User: The target is the toxin-antitoxin biofilm protein TabA, from Pseudomonadota.

Target sequence: MIYGQLENMAHEISVVPGIVLEGLRFLEGKDFASLPAGRIDIDGDRVFALVQDYRTKPETEVRPEAHSRYLDIQFIASGCEKIGFASSTDAPPAVEDYSEERDIRFYDHVPHESSLLMTAGSYAVFFPWDIHRPGCSISEPCDVRKILVKIDMHHNR

Starting minibinder: RRLRFSDLTPEEYDELLRSAFGPDGEEEIARIRRMAAKEDPPAFYGNPPSWLFQALTESDWYRRRAQ

Structure prediction before any mutation:
């Protein structure tokens, strides 16, 4: 898991994986406020973005999730949210597994969950071994625009 | 300005799902409805899993209304 601010990217360029940097460069210098919600193809199914608009909800209403094929770069363009994070190393088995169909599995409980406070300009990178619980309200529900960059871990090997 | 899925009526959710998954997607629609039933439907559709978000926003129903 990587957590940072997009404005600091010039300091991070030499120390982040090149696959992550590709996604961060897509985000750099863009005005996402004017874009319609939906998919943007960056490089077909290898790299794409989703422009998402939603209202956050209580963390008790969000299940932890993970992916097997794609990494996530979750960037907050506007609003704020809390994202829960835990390593999969000591996690109990997923309670629902759609990995073959939809590249997603859900958990009921994860031990040692931490919270990432996400504000405009924040990004978080979740690899396949990172369990995350996105879209949680910090306190009150908040309207969020998120840019979710998905990068295929299998095609870049 | 922005269409929010959390504001849709039950009838509009049904129209949206059928537009996104078509007449041949009944099993997938049933699975999605079971997922939504575990939460309040406006809360679920307001922030769906990313694969579902993509399918919904690519539907003809959404594209006609989101302009």
């Amino acid at each position: 898991m990587i957590y940072g601010q997009l404005e600091n990217m010039a300091h991070e360029i030499s120390v982040v994986p090149g696959i992550v940097l590709e996604g961060l460069r897509f985000l750099e210098g863009k005005d996402f406020a004017s874009l319609p919600a939906g998919r943007i193809d960056i490089d077909g199914d290898r790299v794409f973005a989703l422009v998402q608009d939603y209202r956050t909800k209580p963390e008790t209403e969000v299940r932890p999730e993970a992916h097997s094929r794609y990494l996530d770069i979750q960037f907050i363009a506007s609003g704020c949210e809390k994202i829960g994070f835990a390593s999969s190393t000591d996690a109990p088995p997923a309670v629902e597994d759609y990995s073959e169909e939809r590249d997603i599995r859900f958990y009921d409980h994860v031990p040692h969950e931490s919270s990432l406070l996400m504000t405009a300009g924040s990004y978080a990178v979740f690899f396949p071994w990172d369990i995350h619980r996105p879209g949680c309200s910090i306190s009150e529900p908040c309207d969020v625009r998120k840019i979710l960059v998905k990068i295929d871990m299998h095609h870049n090997r | 300005r922005r269409l929010r899925f959390s504001d849709l009526t039950p009838e509009e959710y049904d129209e949206l799902l059928r537009s996104a998954f078509g007449p041949d997607g009944e099993e997938e629609i049933a699975r999605i409805r079971r997922m939504a039933a575990k939460e309040d439907p406006p809360a679920f559709y307001g922030n769906p899993p990313s694969w579902l978000f993509q399918a919904l926003t690519e539907s003809d129903w959404y594209r006609r209304r989101a302009q």

All structures here, and all verdicts on whether binding rises, falls or holds, are computed rather than measured.

The first round is F53H. What happens?

Model: The binder's Phe53, in helix 4, rests against the target's Gly38, Leu50, Val51 and Gln52. The variant ranks about the same, so the starting design remains the template. His53 keeps only Gln52 but hydrogen-bonds to the backbone of target Asp53, while binder Ser50 bonds to Gln52. New polar contacts may offset the lost packing.

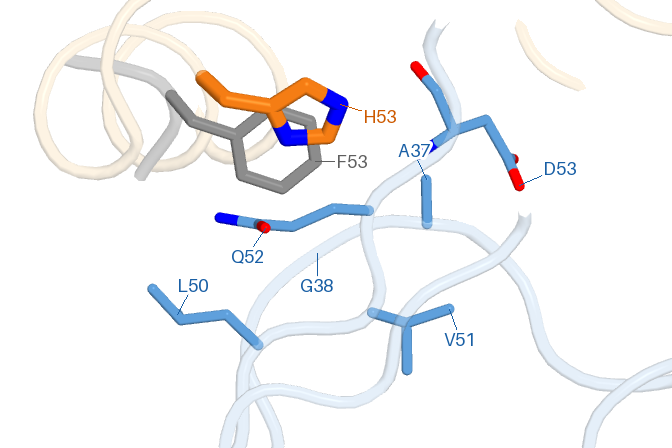
F53H beside target Gly38, Leu50, Val51, Gln52 and Asp53, with the old side chain gray, the new one orange and target residues blue. Here and below, any dashes link polar atoms that lie close in one sampled model; the text counts only contacts that most of the models share.

User: What about R2Y?

Model: Arg2, in the binder's opening loop, lies against target Asp53 and Arg145, forming a salt bridge with the former. The replacement is predicted to weaken binding. Tyr2 touches only Asp53, suggesting that the salt bridge is worth more than relief from the like charge of Arg145.

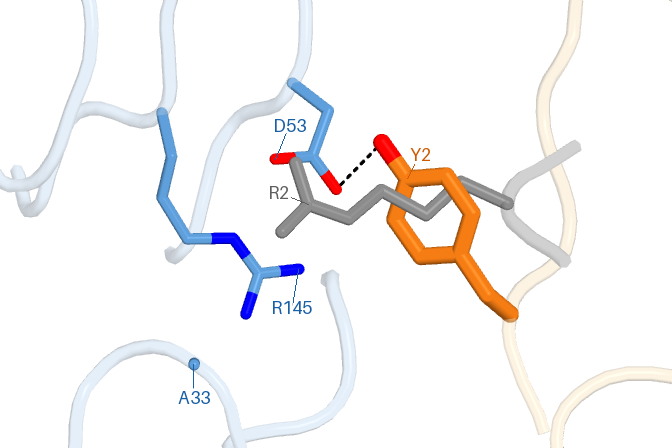
R2Y with target Ala33, Asp53 and Arg145.

User: And W51Y, in helix 4?

Model: Binder Trp51 leans on target Arg102. Predicted binding is essentially unchanged, and the template keeps tryptophan. Tyr51 meets both Arg102 and target Ile104, so either aromatic ring seems able to cover the arginine.

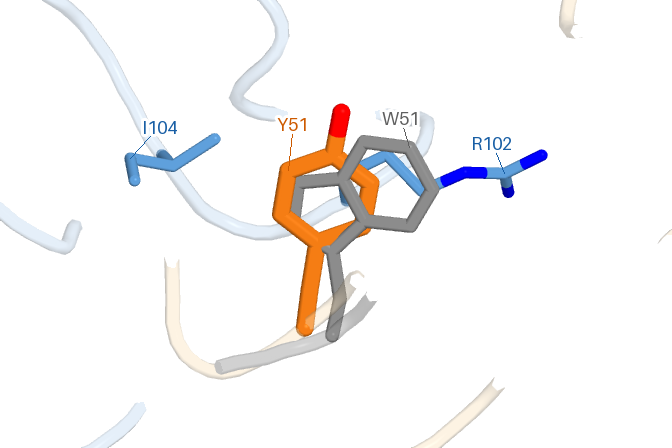
W51Y with target Arg102 and Ile104.

User: How does Q54N fare?

Model: Gln54, in the binder's helix 4, touches target Arg39 and Leu50 and hydrogen-bonds to that arginine. This is a large predicted gain, and the variant becomes the template. Asn54 retains only the packing against Arg39, while binder Arg4, Glu39 and Ser50 gain contacts with target Tyr54, Arg63 and Lys150, respectively. Perhaps the shorter side chain lets the whole binder settle better.

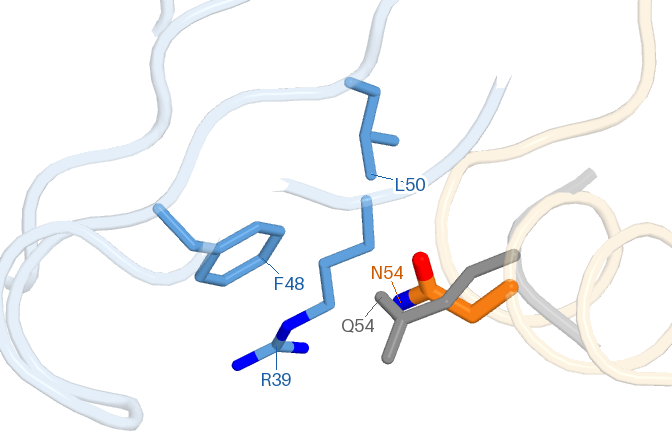
Q54N with target Arg39, Phe48 and Leu50.

User: What does P41G do?

Model: Binder Pro41, in helix 3, has no consistent contact with the target. The variant ranks far lower. Gly41 has none either, so contacts do not explain the result. Glycine's flexibility may loosen a backbone that proline holds in shape.

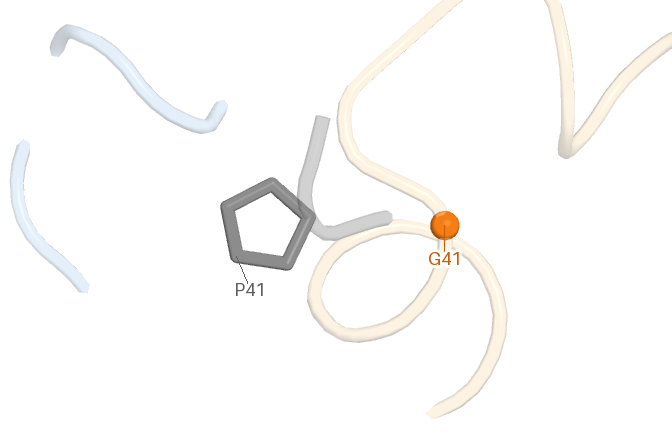
P41G, with the old binder laid onto the new pose.

User: And P49Y?

Model: Pro49, in a binder loop, sits against target Ile104. The variant is predicted to bind much more weakly. It cannot be placed reliably on the target, so its contacts are unknown. Tyrosine may be too bulky, or the loop may need proline's rigidity.

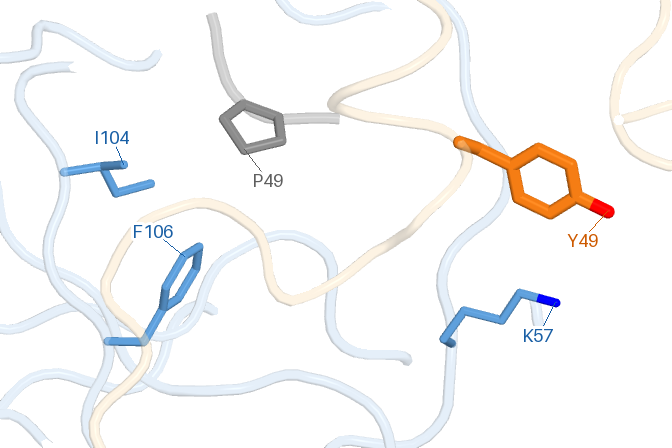
P49Y laid onto the earlier design's pose, with target Lys57, Ile104 and Phe106.

User: What comes of L3R?

Model: Leu3, in the binder's opening loop, only grazes target Asp53. The result is a large predicted loss. Arg3 finds no lasting partner, and its neighbours Arg2 and Arg4 lose packing against target Asp53 and Asp143, respectively. Another positive charge in this arginine-rich stretch may disturb the loop.

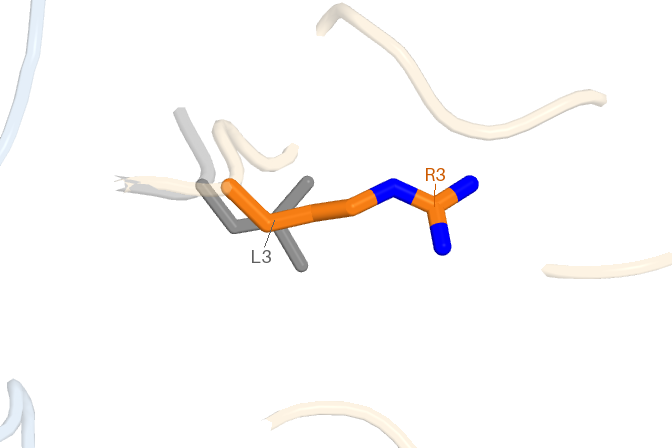
L3R, with no target residue close enough to be drawn.

User: The next round is E39L.

Model: In the template, Glu39 of helix 2 lies against target Arg63 and forms a salt bridge with it. The variant is predicted to bind far more tightly and becomes the template, carrying Q54N along. Leu39 nestles among target Arg63, Glu96 and Phe106, and binder Lys38 gains a backbone hydrogen bond to Arg63. Leucine probably suits the aromatic ring and the hydrocarbon portions of the charged side chains, whereas an acid may be unwelcome near Glu96.

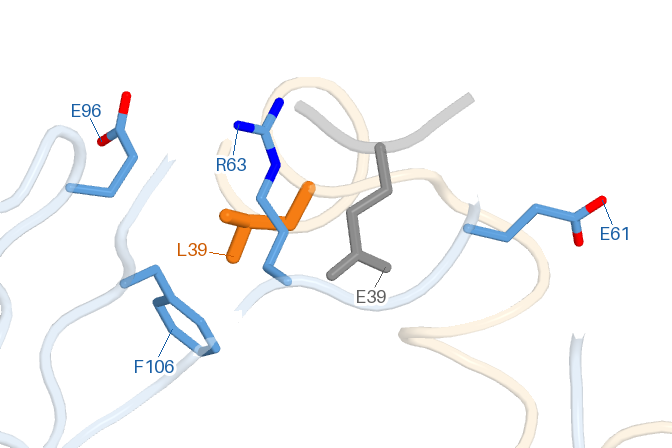
E39L with target Glu61, Arg63, Glu96 and Phe106.

User: How does R4H compare with that template?

Model: Binder Arg4, in the opening loop, contacts target Asp53, Tyr54 and Asp143, pairing with the charge of Asp143 but sitting near the positive target Arg55. The two rank about level, so arginine stays. His4 preserves the packing and hydrogen-bonds to Arg55, which may compensate for the missing salt bridge.

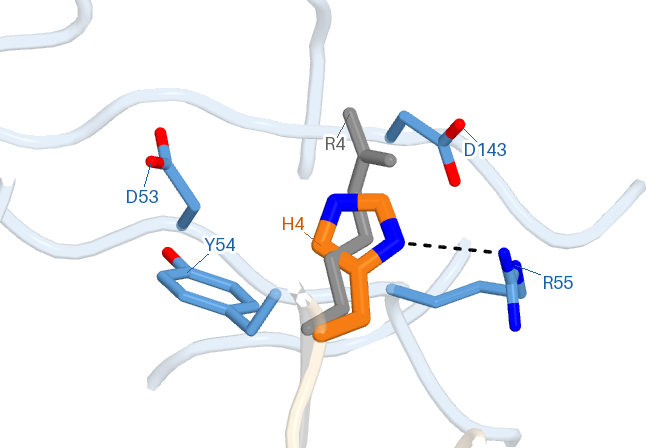
R4H with target Asp53, Tyr54, Arg55 and Asp143.

User: What about E58Y?

Model: Glu58, in the binder's helix 4, just brushes target Arg39. The replacement ranks far worse. The binder adopts a different pose, with Tyr58 against target Glu61 and Arg63. Those contacts apparently fail to make up for leaving the earlier arrangement.

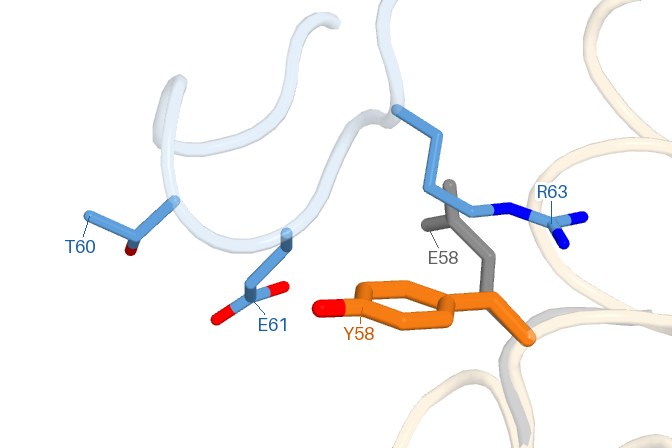
E58Y with target Thr60, Glu61 and Arg63, the old binder laid onto the new pose.

User: Back in the opening loop, what does R4N do?

Model: Binder Arg4 still spans target Asp53, Tyr54 and Asp143, with its salt bridge to Asp143. This is a predicted loss. Asn4 reaches only Tyr54, and binder Arg2 loses a hydrogen bond to target Ser78. Unlike histidine, asparagine seems too small to maintain the packing once the charge is gone.

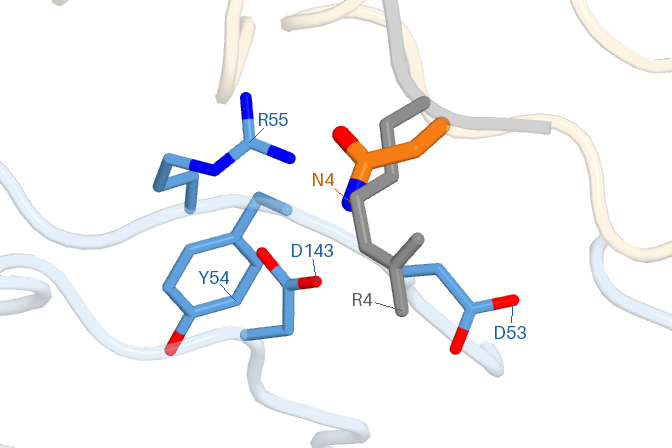
R4N with target Asp53, Tyr54, Arg55 and Asp143.

User: And W51Q?

Model: The template's Trp51 covers target Arg102. The replacement is predicted to weaken binding greatly, and no dependable pose emerges. Since tyrosine is tolerated here, the likely requirement is an aromatic face against the arginine, which glutamine cannot supply.

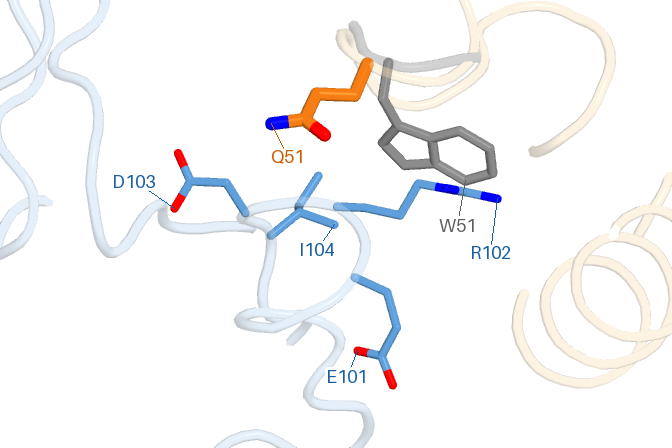
W51Q with target Glu101, Arg102, Asp103 and Ile104.

User: What happens with E28Y?

Model: Binder Glu28, in helix 2, forms a salt bridge with that same target Arg102. The variant ranks much lower, and its placement is uncertain. Removing the charge pair plausibly costs an anchor, though tyrosine's bulk could also contribute.

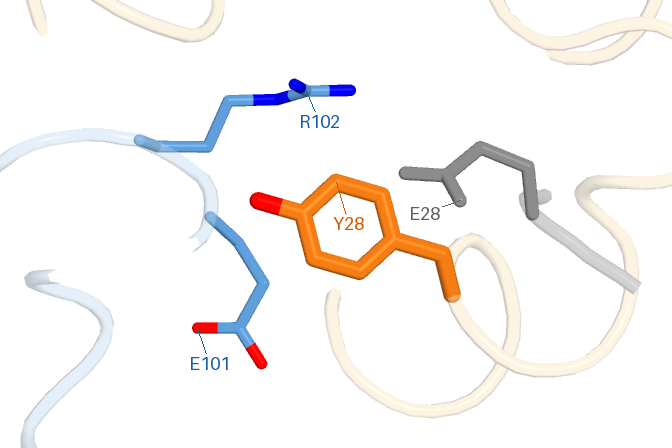
E28Y with target Glu101 and Arg102.

User: How about F53R?

Model: Binder Phe53 occupies the patch formed by target Gly38, Leu50, Val51 and Gln52. The variant is predicted to bind far more weakly, with no trustworthy bound arrangement. This largely nonpolar patch appears to accept a compact ring, including histidine's, more readily than a long, charged chain.

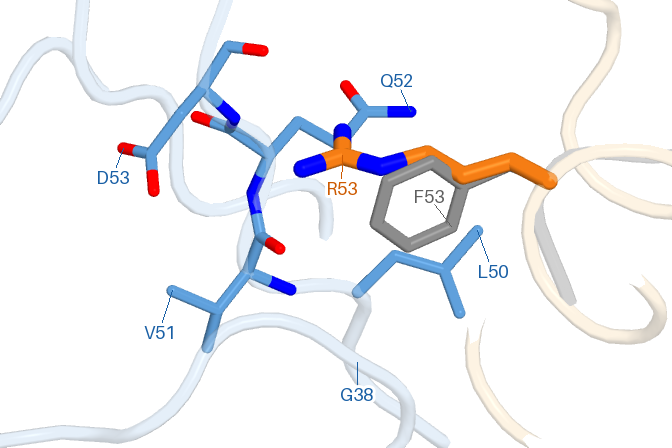
F53R laid onto the earlier design's pose, with target Gly38, Leu50, Val51, Gln52 and Asp53.

User: What does L3F give?

Model: Binder Leu3 has only a glancing contact with target Asp53. Predicted binding holds steady, and the template is unchanged. Phe3 touches Asp53 just as lightly. Taken with L3R, this suggests that the position supports the loop and accepts different hydrophobic side chains.

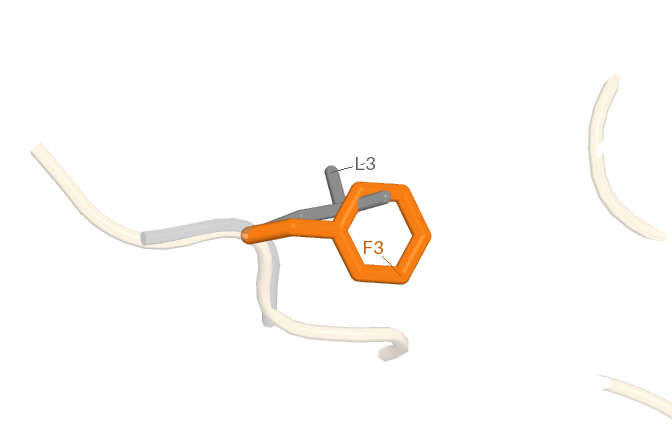
L3F, with no target residue near enough to appear.

User: And L39D?

Model: Binder Leu39 fits against target Arg63, Glu96 and Phe106. The replacement brings a large predicted loss. Asp39 only skims target Glu61 and Arg63, and binder Lys38 loses its backbone hydrogen bond to Arg63. Both acids rank well below leucine, supporting the idea that this site rewards nonpolar packing.

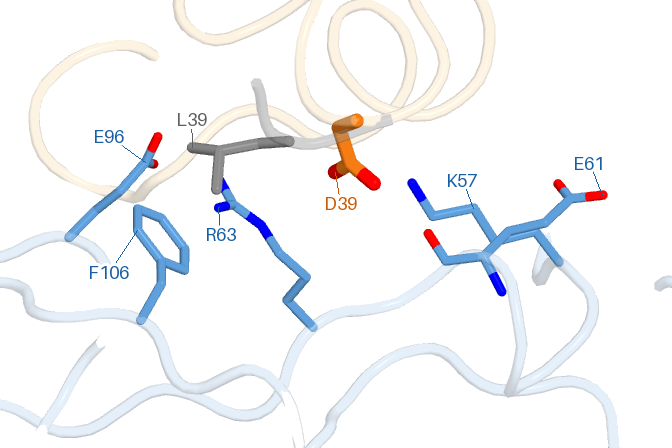
L39D with target Lys57, Glu61, Arg63, Glu96 and Phe106.

User: Which design is best overall?

Model: The template carrying Q54N and E39L ranks far higher than the start, and its interface is predicted with confidence.

Final sequence: RRLRFSDLTPEEYDELLRSAFGPDGEEEIARIRRMAAKLDPPAFYGNPPSWLFNALTESDWYRRRAQ

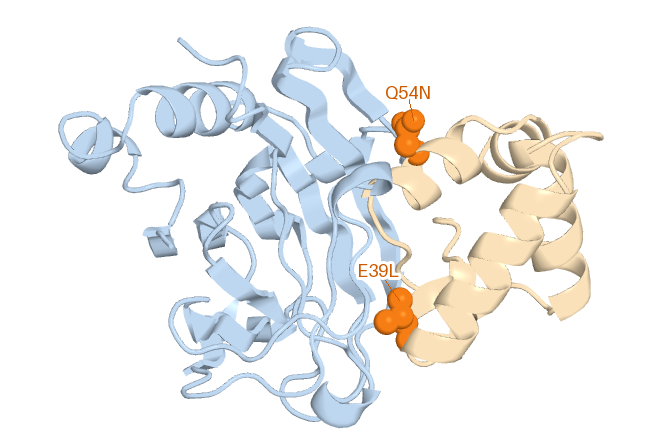
The whole final complex, with the target pale blue, the binder pale orange and the side chains from E39L and Q54N as orange spheres.

User: What does this target want from a binder?

Model: The predictions favor leucine at binder position 39, against target Arg63, Glu96 and Phe106, and asparagine over glutamine at binder position 54, where the benefit may be indirect. They also favor rings in helix 4: tryptophan or tyrosine at 51 against target Arg102, and phenylalanine or histidine at 53 beside target Gln52.

Around these, they favor charge pairs from binder Glu28 to target Arg102 and from binder Arg2 to target Asp53. Binder position 4 does best with arginine or histidine, which reach across target Asp53, Tyr54 and Asp143.

Within the binder, the predictions argue against acids at 39, arginine at 3 or 53, glutamine at 51, asparagine at 4, and tyrosine at 2, 28 or 58. They also favor keeping Pro41, Pro49 and a hydrophobic residue at 3, probably for shape: a residue with little or no target contact is not necessarily free to change.